# Editing a minibinder against a dodecin domain

The surface this binder covered was the edge of a beta strand and the face of a neighbouring helix, on a dodecin domain-containing protein from the Terrabacteria group. A strand edge offers backbone hydrogen bonds, while the side chains around it offer places to pack. All structures and binding effects described here came from computation, not experiment.

Target sequence: MSEKQDHVPGAVVRISEIVGSSPNSFSDAVRNAVQAAAQTVRGIRGVEVIGSNADVDENGNLSLYKVHCKIAFVVER

Starting design, an 85-residue minibinder: ERYRFSRRFRRRLRRFLRRIRRRLRRLGLSGPFTLRAVPVSPDRFRVVFTRGDFTFRYTLPKRFNFRVEDQFTEELVDVIVWLAQ

Structure prediction before any mutation:
């Protein structure tokens, strides 16, 4: 019985924590976080949003949506 | 078991996930995927999307469901499609 894995033998998976933000929505904040990570890494294998919050402006409106993400990606050498 | 969904919440969640699945299939997401929700605490649940080697998880408060679900459904679909390309 062969062992099943999410990545190639010898591959290293790294986890980075990123806070993404957006003035528009939580989902846009997720996209922003992933896009920023993708500029420096490839092989993103997973994204987990573990928390969210927003800033409130002086008028009581949500002004900046924030998401706390864990992003998993493969680093192979 | 100790974080079971109520009957009302389970019904809303089933509708929510069904709408997401329909949109993903209409947008041509190839190959098999799973989309499910699991309870993680008395007040929170997690949506889990898995396709091949990729997993997306989003932990949400149960209270989010008394808001307009259509807009959030669209946001989630857009993120999943974008991630799964």
């Amino acid at each position: 019985m062969s062992e099943k894995q999410d990545h190639v033998p010898g591959a290293v998976v790294r986890i980075s924590e990123i806070v993404g933000s957006s003035p528009n929505s939580f989902s846009d904040a997720v996209r922003n976080a992933v896009q920023a990570a993708a500029q420096t890494v490839r092989g993103i294998r997973g994204v987990e949003v573990i928390g969210s919050n927003a800033d409130v402006d002086e008028n009581g409106n949500l002004s900046l949506y924030k998401v706390h993400c864990k992003i998993a990606f493969v680093v192979e050498r | 078991e100790r974080y079971r969904f109520s009957r009302r919440f389970r019904r809303r969640l089933r509708r929510f996930l069904r709408r997401i699945r329909r949109r993903l299939r209409r947008l041509g997401l190839s190959g098999p995927f799973t989309l499910r929700a699991v309870p993680v605490s008395p007040d929170r649940f997690r949506v889990v999307f898995t396709r091949g080697d990729f997993t997306f998880r989003y932990t949400l408060p149960k209270r989010f469901n008394f808001r307009v679900e259509d807009q959030f459904t669209e946001e989630l679909v857009d993120v999943i499609v974008w991630l799964a390309q």

At the start, the binder's third strand paired with the backbone of target R45, V47 and V49. Its second helix lay against target S27, R31, V34 and Q35. A script chose the edits, making each mutant from the best design so far, called the parent.

1. The first mutant combined S30T, Y58W and D78N. Binder Y58, on the third strand, rested on target V49, while helix residue D78 grazed target R31 and loop residue S30 had no lasting contact. For this variant, binding was predicted to be better, and it became the parent. W58 reached target F26 and V30 as well as V49, and N78 brushed target S27. The larger ring plausibly covered more of this hydrophobic patch, though its effect was not isolated.

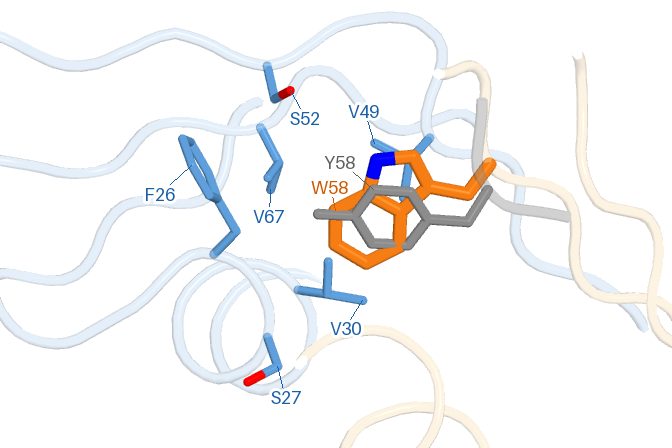
Y58W beside target F26, V30 and V49, with the old side chain in gray, the new one in orange and target residues in blue. Each close-up shows one of several predicted models, with close polar atoms joined by dashes; the text goes by what most predictions agree on, which may be fewer bonds.

2. F56W enlarged a third-strand ring that sat against target V47 and V49. When it was introduced into the parent, predicted binding declined sharply, and the edit was dropped. No reliable bound arrangement emerged. The space beside those valines may have fitted phenylalanine but been too tight for tryptophan.

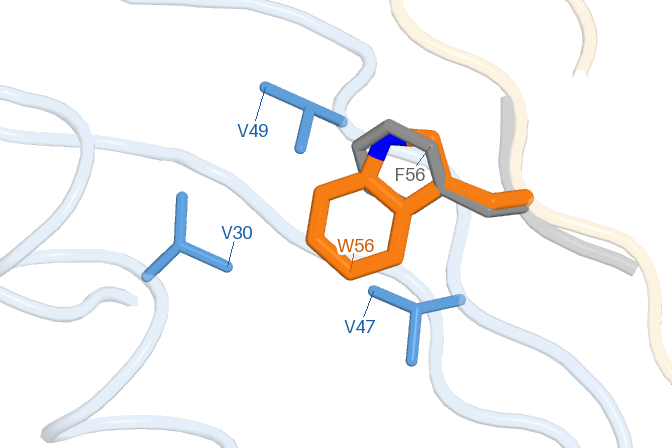
F56W with target V30, V47 and V49.

3. F56L, R57H and E75K came together. Binder F56 touched target V47 and V49, and R57 paired with their backbone while leaning on target E48. On the binder's helix, E75 hydrogen-bonded to target F26 and S27. Under these edits, the modelled interface became far weaker, so the parent stayed. There was no dependable pose to inspect. Lysine cannot accept hydrogen bonds as glutamate does, which is one possible cause among the three changes.

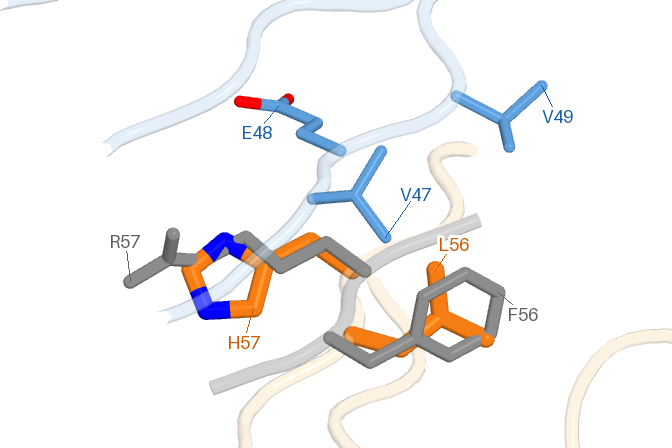
R57H and F56L with target V47, E48 and V49.

4. W58A and W82F shrank two tryptophans. Binder W58 covered target F26, V30 and V49, and W82, on the second helix, lay across target R31, V34 and Q35. As I read the prediction, the pair was a large loss for binding, and it was discarded. The binder could not be placed with confidence. Losing so much nonpolar surface probably hurt, although either edit could have been responsible.

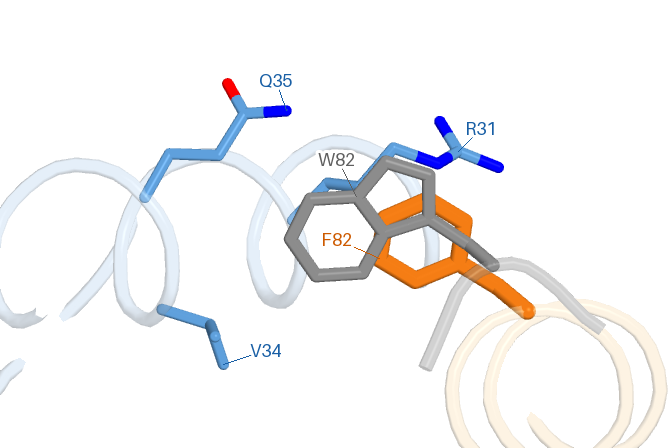
W82F with target R31, V34 and Q35.

5. D53Q and W82Q introduced two glutamines. Binder loop residue D53 skimmed target H7 and R45, while W82 rested on the target helix. As for predicted binding, this mutant held the target far more loosely and was not kept. No trustworthy pose was found. A flexible, polar glutamine seemed a poor substitute for a broad ring, but the lost charge at binder position 53 may also have mattered.

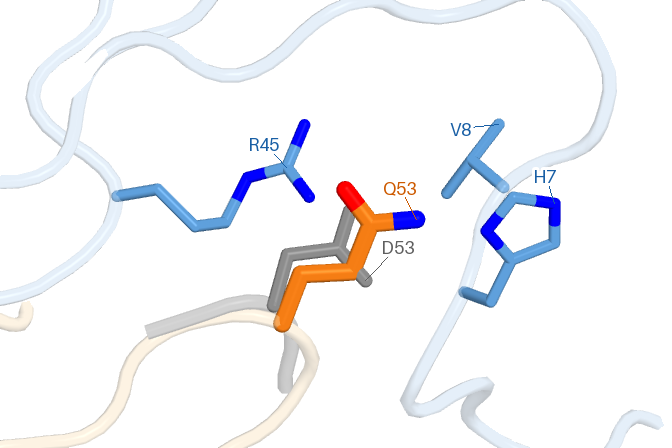
D53Q with target H7, V8 and R45.

6. R46K changed a second-strand arginine that formed a salt bridge with target E48. For the R46K variant, the computed interface was better, and it became the parent. Lysine kept the positive charge and the bridge, while binder L83 lost contact with target V34. The gain belonged to this single edit, but the contacts did not explain it.

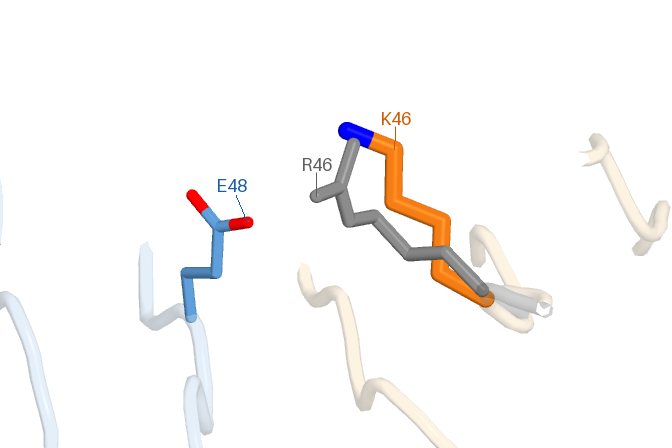
R46K with target E48.

7. N78H and W82L both fell on the binder's second helix. N78 lightly touched target S27 and R31, and W82 covered target R31, V34 and Q35. When the pair entered the parent, predicted binding fell steeply, and neither edit was retained. No convincing complex formed in the model. Leucine is hydrophobic but lacks tryptophan's flat face, which may have counted, as may the added histidine.

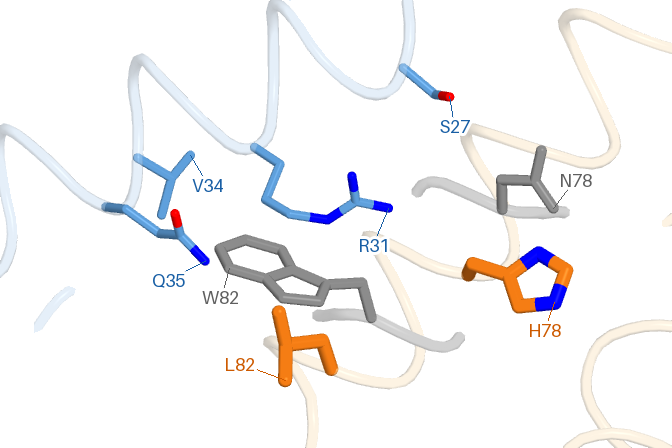
W82L and N78H with target S27, R31, V34 and Q35.

8. This mutant carried F54Y, R57H and W82Y. On the binder's third strand, F54 lay against target I44, R45 and G46, and R57 paired with target V47 and V49. Binder W82 met the target helix. Under these edits, the predicted interface became weaker, and the parent stood. Y54 and H57 kept their predecessors' contacts, but Y82 missed target Q35, and binder K46 lost its bridge to target E48. Those losses may have outweighed new packing by binder V79 and L83.

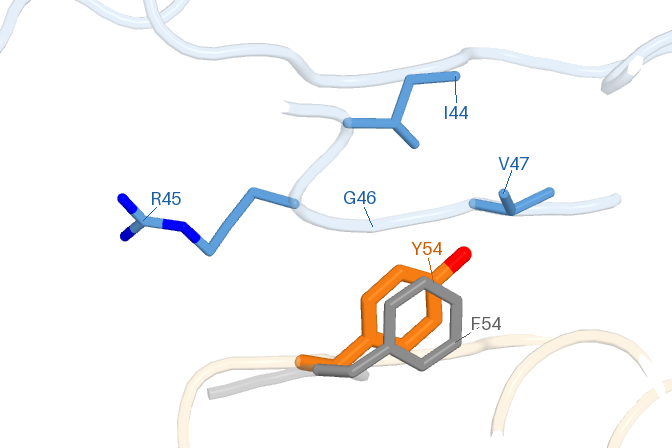
F54Y with target I44, R45, G46 and V47.

9. R57E reversed a charge beside target E48, and V79A trimmed a helix residue that touched target V30. The way I saw it, the pair was a predicted gain for binding, and it was carried forward. E57 kept the backbone hydrogen bonds despite the nearby like charge, and A79 only grazed target S27. Binder F72 and L83 gained contacts with target F26 and V34, respectively, while binder F54 lost target I44. Perhaps alanine let the helix settle differently, but neither edit was tested alone.

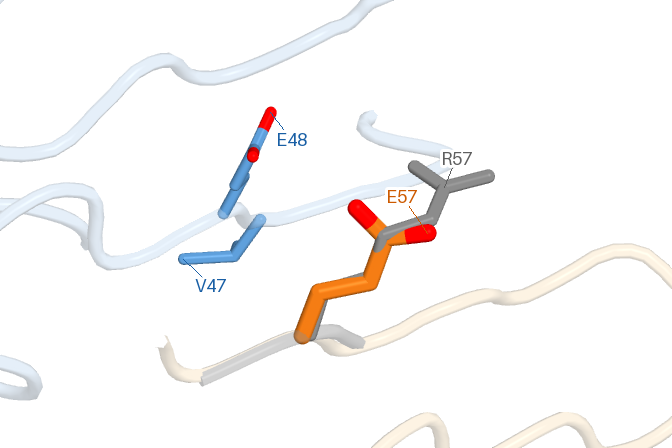
R57E with target V47 and E48.

10. Q71F replaced a second-helix glutamine that just reached target F26. In the prediction, this binder held the target far more loosely than the parent, and it was set aside. A ring near another ring can pack well, but this mutant had no credible pose, leaving no contacts to explain the result.

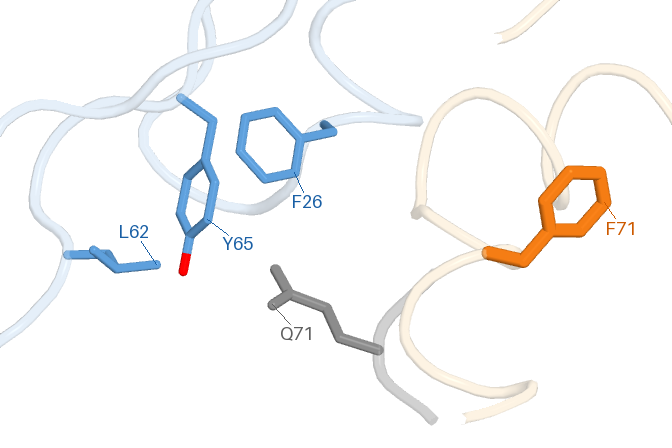
Q71F laid onto the parent's pose, with target F26, L62 and Y65.

11. G31R and L35V altered a binder loop and the first strand, at positions with no persistent target contact. For this variant, modelled binding was far worse, and the parent remained. Neither new residue engaged the target, yet binder F72 lost its contact with target F26. An indirect effect on the fold was possible, since glycine permits backbone shapes that other residues resist.

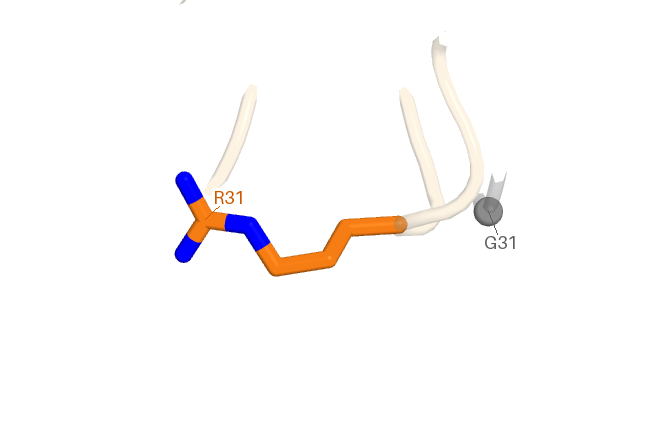
G31R, with no target residue near enough to be drawn.

12. T50R, E57R and T59I came next. Binder T50, on the second strand, had no stable target contact. E57 sat by target E48, and both it and T59 hydrogen-bonded to the target strand's backbone. When these edits were introduced, predicted binding improved, giving a new parent. The backbone bonds survived, I59 added packing against target I50, and binder R50 stayed out of the interface. The extra hydrophobic contact and the removal of a like-charge pair could both have helped.

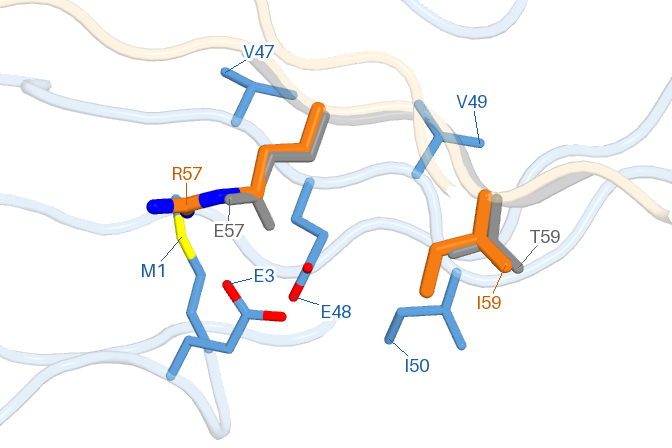
E57R and T59I with target V47, E48, V49 and I50.

13. R51Q, K62M and E69P changed the binder's second strand, a loop and the second helix, all at sites lacking steady target contact. Under these edits, the computed interface became much weaker, and they were dropped. The new residues also stayed off the target, and binder L83 gained a contact with target V47, so the contacts offered no explanation. Proline may have disturbed the helix.

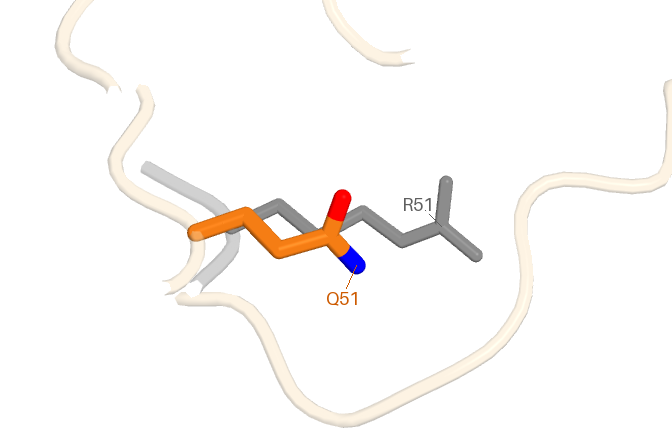
R51Q, with no target residue close enough to show.

14. Q71F was tried on the newer parent, where Q71 brushed target F26 and Y65. I read the prediction as a loss for binding, and the edit was not kept. The pose shifted, with the backbone of F71 hydrogen-bonding to target S27. Binder F56, T73 and L76 gained contacts, but D53 lost its salt bridge to target R45, F72 left target F26, and E75 left target S25. The new arrangement apparently gave up more than it gained.

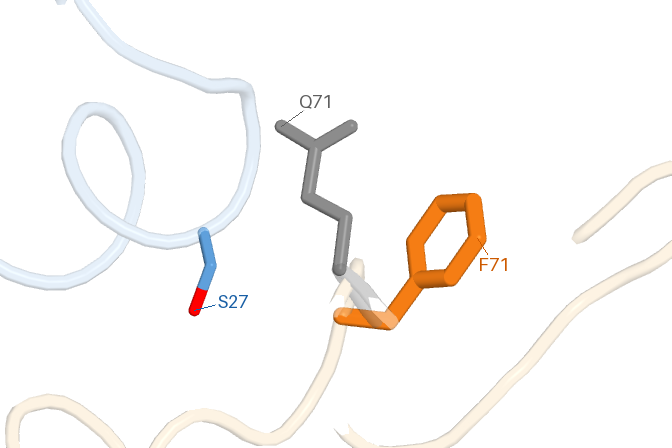
Q71F with target S27, the old binder laid onto the new pose.

15. R2P accompanied Q71F in this mutant. Binder loop residue R2 had no regular target contact, and Q71 again skimmed target F26 and Y65. As for binding, the mutant was predicted to hold on more loosely, so the parent stayed. The pose shifted again, with the same backbone bond to target S27 and the same lost contacts. That resemblance suggested Q71F was the main cause.

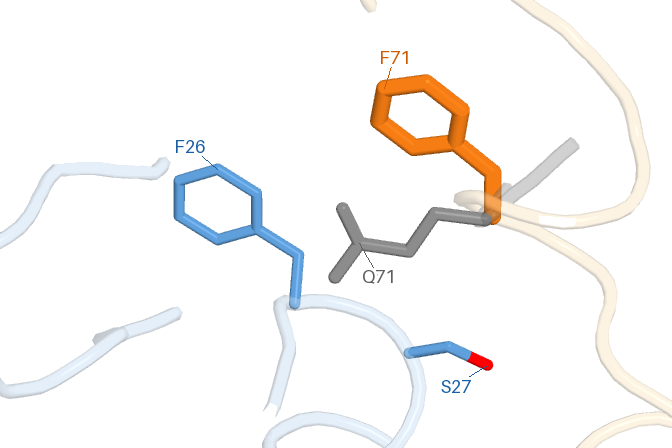
Q71F with target F26 and S27, the old binder laid onto the new pose.

16. W58F, I59T and W82F made three side chains smaller. Binder W58 covered target F26, V30 and V49 and hydrogen-bonded to target S52, I59 touched target I50, and W82 lay on the target helix. For this variant, predicted binding was far worse, and it was rejected. No reliable pose remained. Phenylalanine offers less surface than tryptophan and no ring NH to donate a hydrogen bond, but the blame could not be divided among the edits.

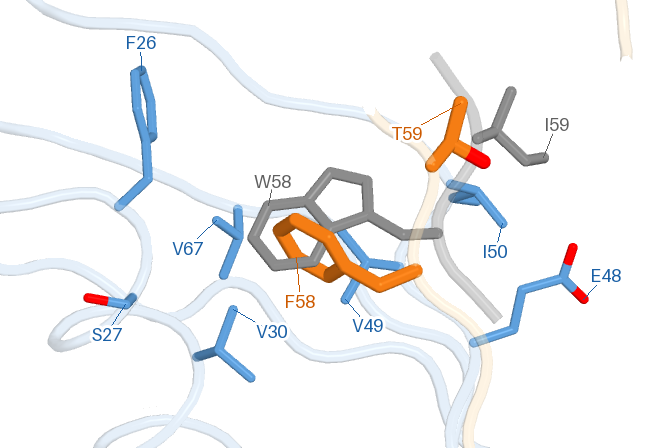
W58F and I59T with target F26, V30, V49 and I50.

The best design overall was mutant 12, which differed from the start by S30T, R46K, T50R, Y58W, T59I, D78N and V79A. It was predicted to bind far better than the starting design, with a confidently modelled interface.

Final sequence: ERYRFSRRFRRRLRRFLRRIRRRLRRLGLTGPFTLRAVPVSPDRFKVVFRRGDFTFRWILPKRFNFRVEDQFTEELVNAIVWLAQ

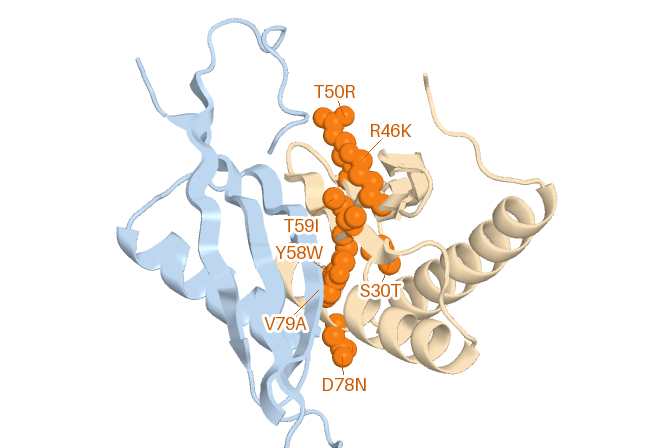
The whole final complex, with the target in pale blue, the binder in pale orange and side chains that differ from the start as orange spheres.

The predictions favored a binder that paired with the target's strand edge through the backbone of positions 55, 57 and 59, and surrounded that pairing with hydrophobic side chains. Binder F54 and F56 lay along the strand, W58 spanned target F26, V30 and V49, and I59 met target I50. On the binder's helix, the favored combination was F72 against target F26, E75 hydrogen-bonding to target F26 and S27, a small residue at 79, and W82 and L83 around target V34. Binder K46 and D53 supplied opposite charges for target E48 and R45, with lysine preferred over arginine at 46.

The predictions argued most directly against tryptophan at binder position 56 and phenylalanine at 71. Every mutant that replaced W58, E75 or W82 also fared worse, though always with other edits present. Positions away from the interface called for care too, since the combinations that removed a loop glycine or put proline into the helix brought large predicted losses.